# An antibody against a helical surface of an AraC family regulator

How does an antibody grip a surface where oily and charged side chains sit side by side? Leucine and phenylalanine offer nonpolar surface to bury, but covering them risks stripping water from neighbouring arginines and glutamates, which then need new partners. That was the problem at a largely helical site on an AraC family transcriptional regulator from Enterobacteriaceae.

The target sequence: MSHQAIIQTLIEWIDEHIDQPLNIDVVAAKSGYSKWYLQRMFRAVMHQTLGDYIRQRRLLLAAEALRTTRRPIFDIAMDLGYVSQQTFSRVFRREFDRTPSDYRHNPSSMQATSY

The starting antibody Fv: VH: QVQLQQSDAELVKPGASVKISCKASGYTFSGPYMHWVKQKPEQGLEWIGYIIMSLDFTKYNEKFKGKATLTADKSSSTAYMQLNSLTSEDSAVYFCKMIPGDYWGQGTTLTVSS VL: DIVMTQSQKFMSTSLGNRVSVTCKASQNVDNEVAWFQQKPGQSPKTLIYSASNRASGVPDRFTGSGSGTDFTLTINNVQSEDLAEYFCQQHDNYPWTFGGGTKLEIK

Here is the predicted structure of the unmutated complex.
């Protein structure tokens, strides 16, 4: 079984369980590999760390929740494992160039491309 | 076995517009980023921007704002780049690149000629 | 914008030799540099990510080194299939920027 096949299967599992506490210990236990070997495989296939992938996925889920629900921003942040809404807002702005509140009110800010 | 299939080469006149497609298949992750890169012969590569296909969120290199428009159709897993007001400076090979996993399309050659 | 400079546009070598391709960033980019190989008529292929990590399937004769502003791709025991252009790229900050490329010719 190739490293790519193993990591693709693991990504499917991660995406299905993204709303739960996922640290390297939990993911390693699911995969049956040591933490060190799992990180090595993941980096070789995905060109990023497992932690970075999970963080990226959670930010995308946050953006979707902001667009499609009226859930308080605090609740979205806590469900995604952030220690505070302030921390969540900082990380979100770095990725999406605007605060969660601004994003909720102007999701696809470039509705049409100006020329 | 992730594959990115780009649309065929284009020969167009100055002032026209063109829309290049990039169809993704064989991936299992949700929310891929689709980046676009320009490569001119004997020149380096330039990053144009990206679209997050699941969110229809875009980020552009300032150099390409007004020139390029990135869109996506989630149902067909296809990203598009439209280039407007074409000049000879737009003649290049354009690549799509998907992350995570760092996958490249085969490239689409655009020739702008009178 | 961060400028990535590859001072050598062309390099020529013989089979079995060692070559080094250099890349300099206009500011500190930590280890956020990737190296790509592009063979004639093909798409780029990632060789190295995070300055020194080989991508899956890349032979161990390719090594990356450096941090901060100075980066090197070293090809040991050059093979005929290494005829390609090599680009560095920083992903520390947007916009992503690429070096101008170094074409390797095999005698």
């Amino acid at each position: 079984m190739s490293h790519q096949a193993i990591i693709q299967t693991l990504i499917e599992w991660i995406d299905e369980h993204i709303d739960q506490p996922l640290n390297i210990d939990v993911v390693a236990a699911k995969s049956g590999y040591s933490k060190w070997y799992l990180q090595r495989m993941f980096r070789a296939v995905m060109h990023q760390t497992l932690g970075d992938y999970i963080r990226q996925r959670r930010l995308l889920l946050a953006a979707e929740a902001l667009r499609t629900t009226r859930r308080p921003i605090f609740d979205i942040a806590m469900d995604l494992g952030y220690v505070s809404q302030q921390t969540f807002s900082r990380v979100f702005r770095r990725e999406f160039d605007r605060t969660p509140s601004d994003y909720r009110h102007n999701p696809s800010s470039m509705q049409a491309t100006s020329y | 076995q992730v594959q990115l299939q780009q649309s065929d080469a284009e020969l167009v006149k100055p002032g026209a517009s063109v829309k290049i497609s990039c169809k993704a298949s064989g991936y299992t992750f949700s929310g891929p980023y689709m980046h676009w890169v320009k490569q001119k012969p004997e020149q380096g590569l330039e990053w144009i921007g990206y679209i997050i296909m699941s969110l229809d969120f875009t980020k552009y290199n300032e150099k390409f704002k007004g020139k390029a428009t990135l869109t996506a159709d989630k149902s067909s897993s296809t990203a598009y780049m439209q280039l407007n007001s074409l000049t000879s400076e737009d003649s290049a090979v354009y690549f799509c690149k998907m992350i995570p996993g760092d996958y490249w399309g085969q490239g689409t050659t655009l020739t702008v000629s009178s | 914008d961060i400028v990535m400079t590859q001072s050598q546009k062309f390099m020529s070598t013989s089979l079995g030799n060692r070559v080094s391709v250099t890349c300099k960033a206009s500011q500190n980019v930590d280890n956020e540099v990737a190296w790509f190989q592009q063979k004639p008529g093909q798409s780029p292929k990632t060789l190295i990510y995070s300055a020194s990590n080989r991508a899956s399937g890349v032979p161990d004769r390719f090594t990356g080194s450096g941090s901060g502003t100075d980066f090197t791709l070293t090809i040991n025991n050059v093979q005929s299939e290494d005829l390609a252009e090599y680009f560095c790229q920083q992903h520390d900050n947007y916009p992503w920027t690429f070096g101008g490329g170094t074409k390797l010719e095999i005698k």

Every structure and outcome here is a model's prediction, plausible but untested by experiment. H: and L: mark the antibody's heavy and light chains, each numbered sequentially, and residues without a prefix belong to the target. Each step made one edit to the reference, meaning the best design up to that point.

## The light chain beside Arg43 and His47

We begin with L:Tyr49→Asn, a variant whose predicted affinity fell relative to the reference. This framework tyrosine had rested against Arg43 and His47 and made a hydrogen bond to the Arg43 backbone. With the shorter asparagine, the model could not place the antibody reliably. Losing the ring's broad surface may have mattered in this setting, but there were no trustworthy new contacts to inspect.

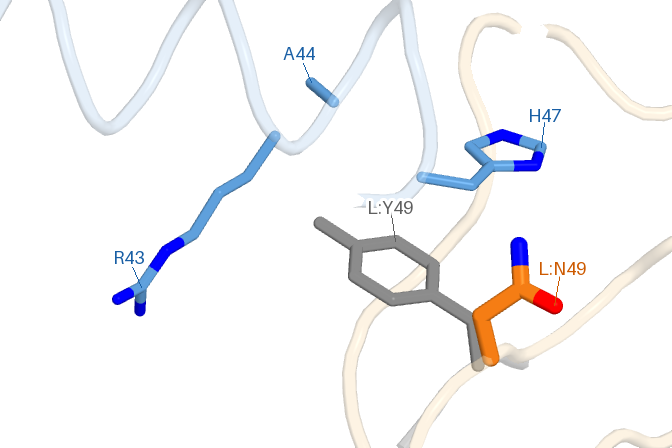
L:Tyr49→Asn overlaid on the earlier pose near Arg43, Ala44 and His47, with the old side chain gray, the new one orange and target residues blue. Only one of the repeated predictions is pictured each time, with dashes for its possible hydrogen bonds; the text follows the consensus of the predictions, so the two can differ.

## The heavy chain's first and second loops

As far as predicted binding went, H:Phe29→Tyr was neutral. In CDR-H1, the phenylalanine had only grazed Ile11, Asp15 and Tyr53. Tyrosine settled more firmly against Ile11, but its added hydroxyl found no hydrogen-bond partner on the target. The reference kept phenylalanine.

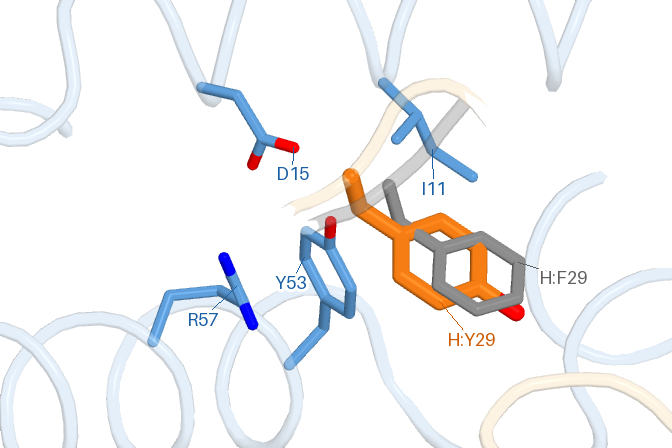
H:Phe29→Tyr with Ile11, Asp15, Tyr53 and Arg57.

For H:Tyr33→Ser, the computation gave weaker binding. This CDR-H1 tyrosine had lain against Gln56 and hydrogen-bonded to Glu95, and the variant yielded no dependable binding geometry. Serine also carries a hydroxyl, but holds it close to the backbone, probably too far from Glu95 and with no ring to cover Gln56.

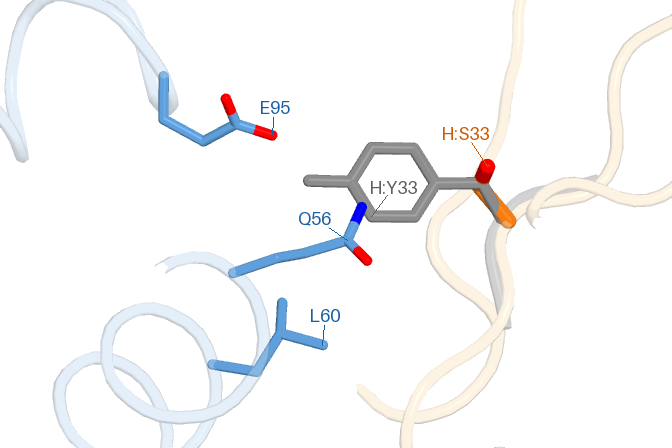
H:Tyr33→Ser overlaid on the earlier pose near Gln56, Leu60 and Glu95.

Following H:Phe57→Ile, the complex showed improved predicted binding. The phenylalanine, in CDR-H2, had contacted Phe96, whereas isoleucine reached both Phe96 and Tyr103. Nearby, the H:Leu55 backbone gained a hydrogen bond to Tyr103 and H:Asp56 met Ser108. Farther off, H:Asp102 gained a hydrogen bond to His47. Contacts of H:Leu55 with Phe96 and H:Thr28 with Glu12 were lost.

A compact, branched side chain apparently let the loop sit better against the target's aromatic rings. This variant became the reference.

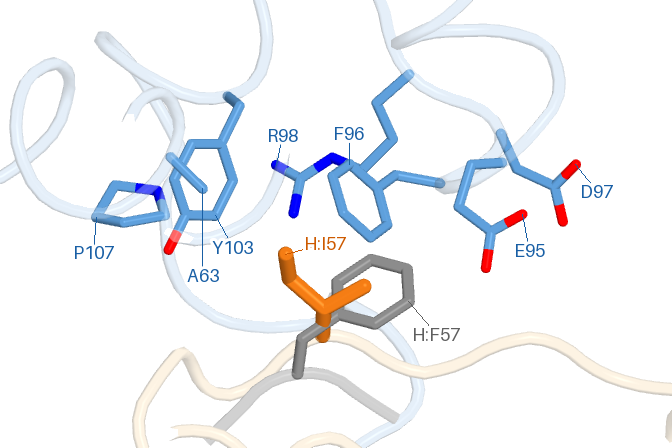
H:Phe57→Ile with Phe96, Tyr103 and their neighbours.

For the H:Tyr33→Arg variant, predicted affinity fell sharply. In the new reference, the tyrosine touched Gln56, Leu60 and Glu95 and still hydrogen-bonded to Glu95. Arginine could in principle form a salt bridge with that glutamate, yet the model found no convincing arrangement. A flexible, charged chain was probably a poor substitute for a rigid ring beside Leu60.

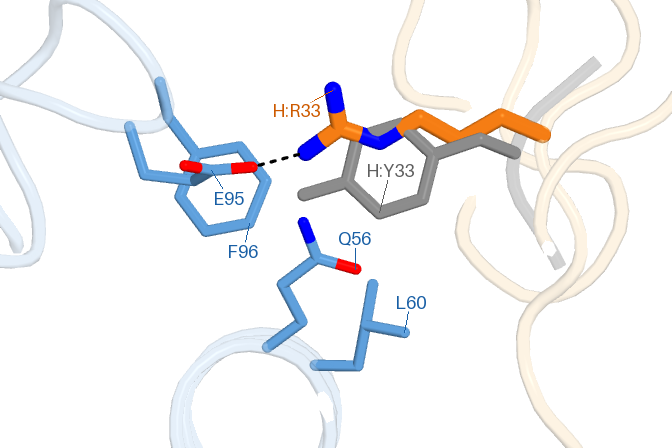
H:Tyr33→Arg with Gln56, Leu60, Glu95 and Phe96.

In terms of modelled binding, H:Tyr33→Leu was strongly detrimental. Leucine offered nonpolar surface but nothing to bond with Glu95, and again the antibody's placement was uncertain. Taken together, serine, arginine and leucine suggested that this position needed both a flat ring and a polar tip at the right distance. Tyrosine stayed.

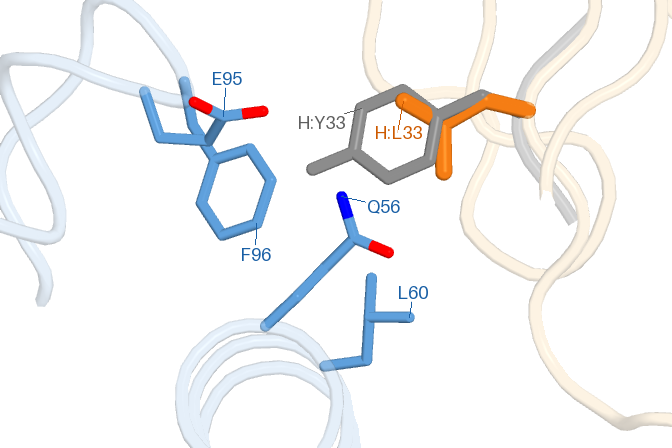
H:Tyr33→Leu overlaid on the earlier pose near Gln56, Leu60, Glu95 and Phe96.

## The light chain's contacts and CDR-H3

The next step repeated L:Tyr49→Asn, now with H:Ile57 present, and the computed result was tighter binding. Here the tyrosine had touched Arg43, Ala44 and His47, hydrogen-bonding to the backbones of Arg43 and Ala44. Asparagine retained the Arg43 bond and the His47 contact, while L:Asn53 came against Arg43. H:Asp102 lost its hydrogen bond to His47, L:Ala55 lost touch with that histidine, and H:Asp56 left Ser108.

So the same edit had opposite predicted effects in two backgrounds, and the contacts did not explain the gain. Perhaps a better-seated CDR-H2 made the ring dispensable. The reference now carried both H:Ile57 and L:Asn49.

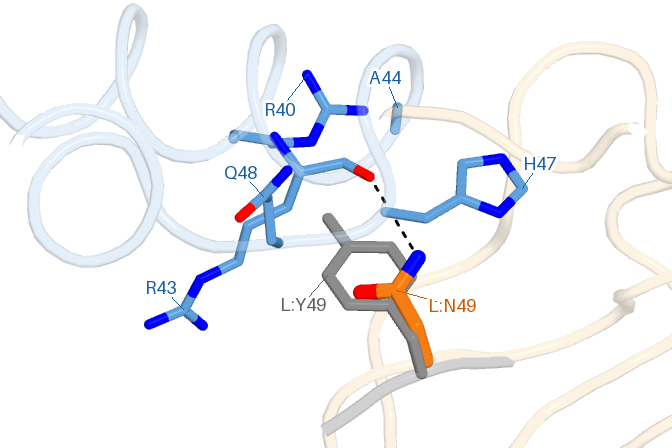
L:Tyr49→Asn with Arg40, Arg43, Ala44, His47 and Gln48.

After L:Asn93→Glu, predicted binding was essentially unchanged. This CDR-L3 asparagine had hydrogen-bonded to Arg94. Glutamate had the charge to complement that arginine but made no lasting contact with the target, so the original bond was presumably worth little. The edit was not kept.

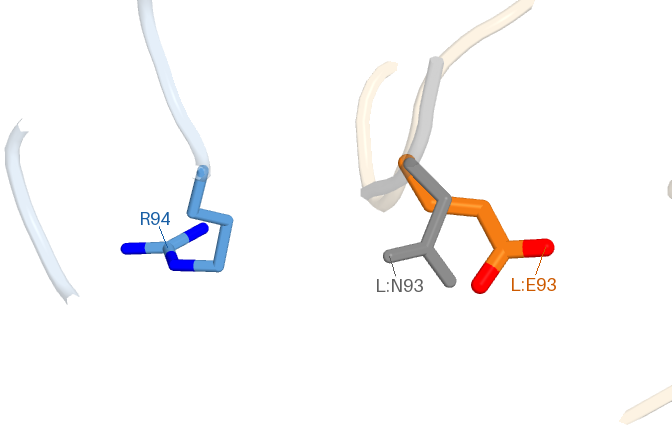
L:Asn93→Glu with Arg94.

With H:Ile99→Thr, predicted affinity rose above that of the reference. The isoleucine, in CDR-H3, had only brushed Gln56, and threonine had no persistent target contact at all. L:Asn49 also lost its contact with His47, and L:Tyr94 its hydrogen bond to Glu95. None of this accounted for the improvement, although a smaller, more polar residue may have suited the loop's own shape. Threonine joined the reference.

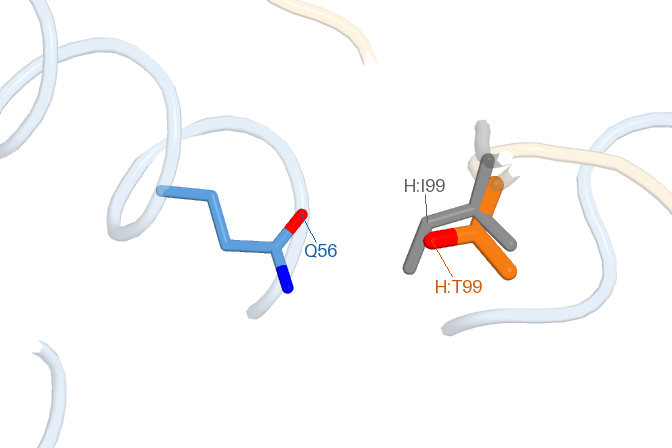
H:Ile99→Thr with Gln56.

## The heavy chain near Arg57 and Phe96

For target binding, H:Ser30→Thr was predicted to be neutral. The CDR-H1 serine had hydrogen-bonded to Arg57 through its backbone, and threonine also made a hydrogen bond to Arg57. One small hydroxyl residue seemed to serve as well as the other, and serine remained.

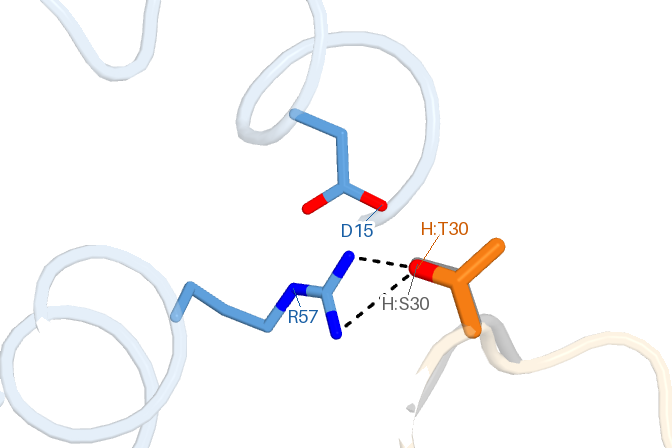
H:Ser30→Thr with Asp15 and Arg57.

The calculation for H:Thr58→Ala returned much the same binding. This CDR-H2 threonine had only skimmed Phe96 and Ser109. Alanine kept the faint Phe96 contact, and H:Thr71 picked up one with Met110. Although next to H:Ile57, this side chain appeared to contribute little, and the reference stood.

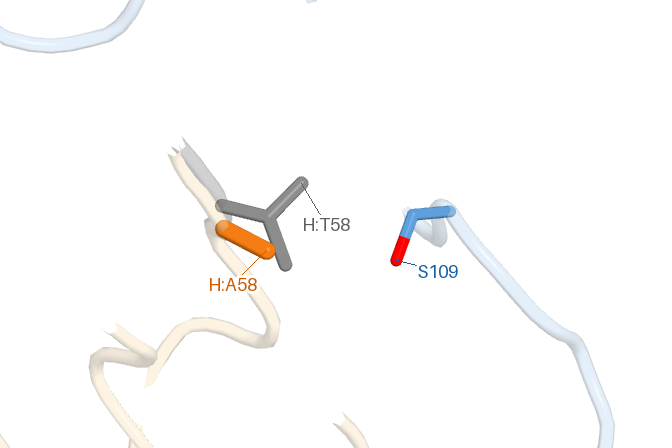
H:Thr58→Ala with Ser109.

Following H:Ser30→Trp, the modelled complex showed no real change in binding. Tryptophan preserved the backbone bond to Arg57 and spread across Arg57, Leu60 and Glu64. Elsewhere H:Tyr33 met Leu60, H:Thr71 met Met110 and L:Asn49 met His47. Why did more contact bring no gain? Possibly the cost of covering charged groups offset the nonpolar burial. The edit was set aside.

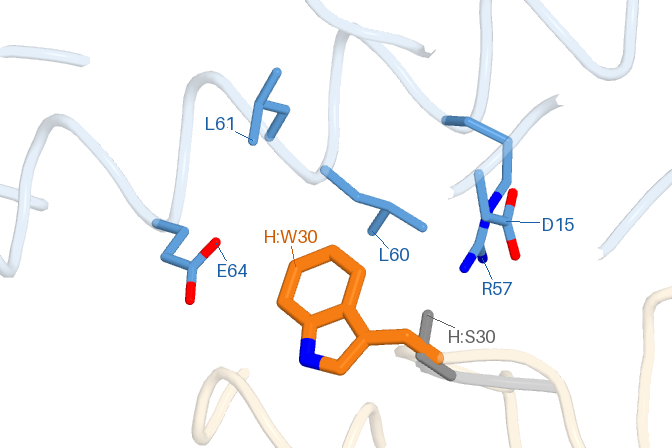
H:Ser30→Trp with Asp15, Arg57, Leu60, Leu61 and Glu64.

## The light chain at the rim

For the L:Tyr94→Asp variant, predicted affinity stayed level. By now this CDR-L3 tyrosine made only glancing contact with Glu95, and aspartate made none that held, which may explain why an acid was tolerated. L:Asn49 gained contact with Arg43, while H:Lys74 came close to the like-charged Arg67. The reference kept tyrosine.

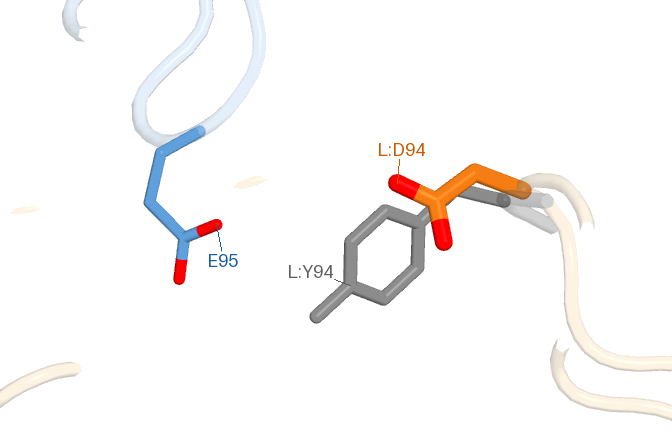
L:Tyr94→Asp with Glu95.

As for L:Ser56→Asn, its predicted effect on binding was neutral. This CDR-L2 residue hydrogen-bonded to Ala44 backbone to backbone, a link that survived the change of side chain. Asparagine added contact with Val45, while H:Asp56 lost its bond to the Ser109 backbone. Serine was retained.

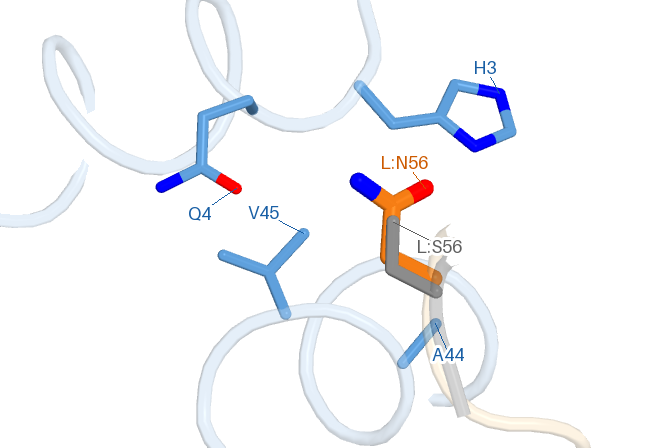
L:Ser56→Asn with His3, Gln4, Ala44 and Val45.

## The heavy chain's three loops

The computed result for H:Ile57→Phe, restoring the original residue, was weaker binding. Phenylalanine kept Phe96 but lost Tyr103. The hydrogen bonds from H:Leu55 to Tyr103 and from H:Asp56 to Ser109 disappeared, as did the close fit of H:Lys59 against Asp97. New contacts of H:Tyr33 with Leu60, H:Leu55 with Phe96 and L:Asn49 with His47 evidently did not compensate. Isoleucine, now favored in two backgrounds, stayed.

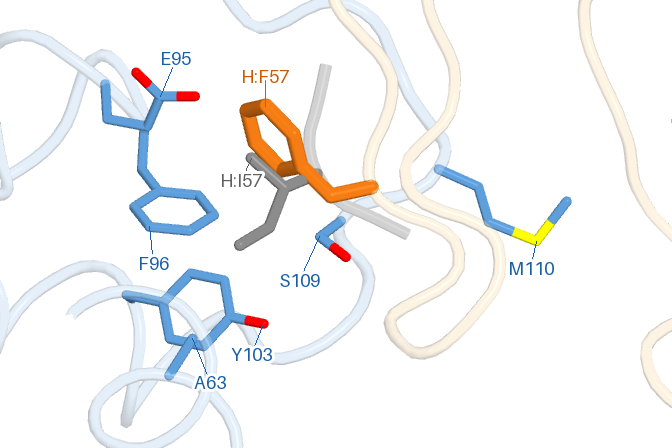
H:Ile57→Phe with Phe96, Tyr103, Ser109 and their neighbours.

After H:Ser30→Gln, the complex showed about the same predicted binding. The backbone bond to Arg57 gave way to light touches on Asp15, Arg57 and Leu60. With threonine, tryptophan and glutamine all tolerated, neither the side chain nor that bond looked decisive, and the reference was unchanged.

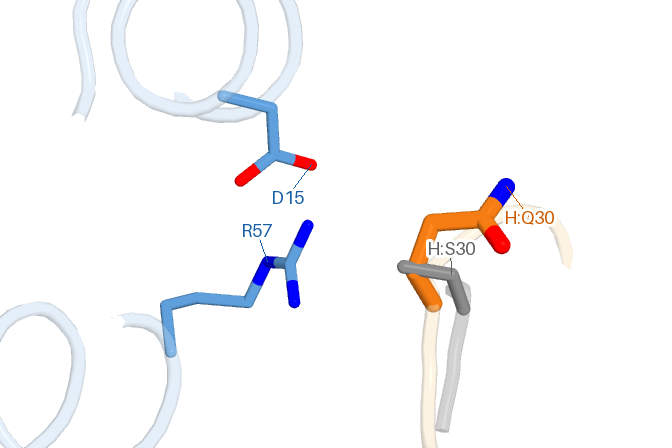
H:Ser30→Gln with Asp15 and Arg57.

With H:Gly31→Ala, predicted affinity held level. The CDR-H1 glycine had scarcely reached Arg57 and Leu60, whereas alanine rested against Leu60. H:Tyr33 also met Leu60, and L:Asn49 met His47. However, L:Glu32 approached the like-charged Asp52 and H:Asp56 lost its bond to the Ser109 backbone. Gains and losses may have cancelled, and glycine stayed.

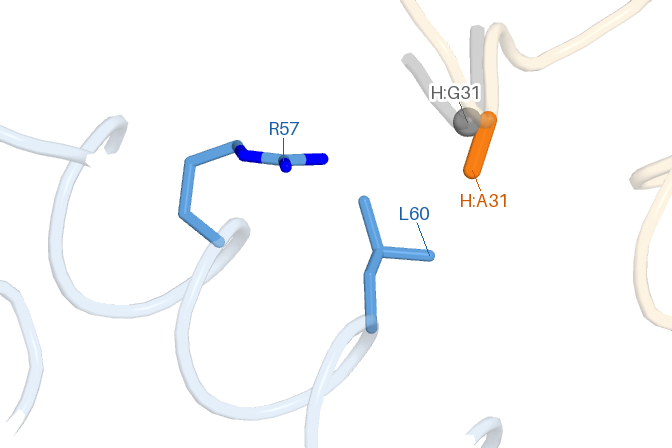
H:Gly31→Ala with Arg57 and Leu60.

As far as predicted binding went, H:Gly101→Ile was severely detrimental. This CDR-H3 glycine had made a backbone-to-backbone hydrogen bond with Met46, which isoleucine replaced with nonpolar contact. H:Thr28 lost its bond to Gln8 and H:Asp56 its bond to the Ser109 backbone, although L:Asn49 regained His47 and L:Tyr94 bonded to Glu95. Glycine probably allowed a close approach that a branched side chain obstructed, disturbing distant contacts too. It was kept.

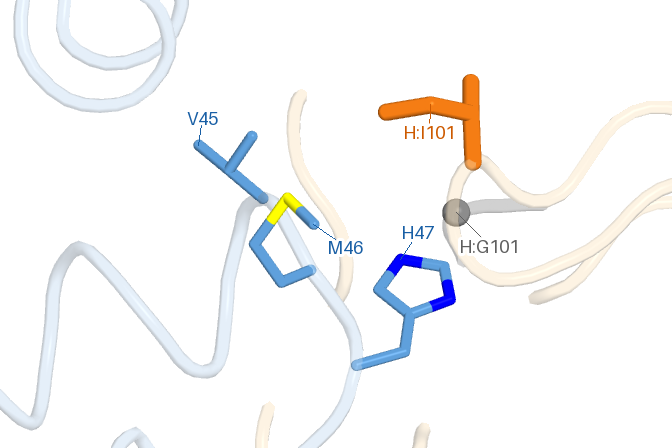
H:Gly101→Ile with Val45, Met46 and His47.

## The interface as a whole

The best design combined H:Phe57→Ile + L:Tyr49→Asn + H:Ile99→Thr. Its predicted binding was far better than that of the starting antibody, and its interface was modelled with confidence.

Its sequence: VH: QVQLQQSDAELVKPGASVKISCKASGYTFSGPYMHWVKQKPEQGLEWIGYIIMSLDITKYNEKFKGKATLTADKSSSTAYMQLNSLTSEDSAVYFCKMTPGDYWGQGTTLTVSS VL: DIVMTQSQKFMSTSLGNRVSVTCKASQNVDNEVAWFQQKPGQSPKTLINSASNRASGVPDRFTGSGSGTDFTLTINNVQSEDLAEYFCQQHDNYPWTFGGGTKLEIK

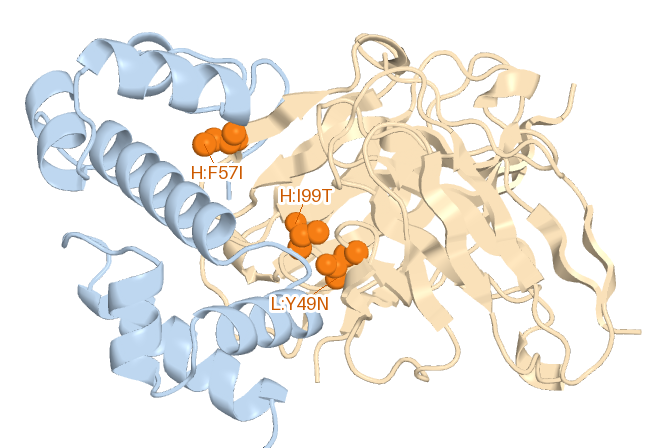
The final complex, with the target pale blue, the binder pale orange and side chains that differ from the start as orange spheres.

What, then, did this target want? The predictions favored aliphatic side chains in CDR-H2. H:Ile52, H:Leu55 and H:Ile57 together covered the patch formed by Leu60, Ala63, Phe96 and Tyr103, with isoleucine preferred to phenylalanine at H:57. Polar links surrounded them, including H:Tyr50 to the Glu95 backbone, H:Asp56 to Ser109 and the salt bridge from H:Lys59 to Asp97. Of these residues, only H:57 was varied.

The predictions also favored tyrosine at H:33, pairing a ring against Gln56 with a hydrogen bond to Glu95, and glycine at H:101, backbone to backbone with Met46. Threonine was preferred to isoleucine at H:99, for unclear reasons. At L:49, a small polar residue bonding to the Arg43 backbone was favored only once H:Ile57 was in place.

The edits to avoid were those that removed the H:Tyr33 ring, added bulk at H:101 or returned phenylalanine to H:57. Extra surface in CDR-H1 and added acids in CDR-L3 brought no predicted benefit. In these models, a close fit at a few positions counted for more than added contact around the rim.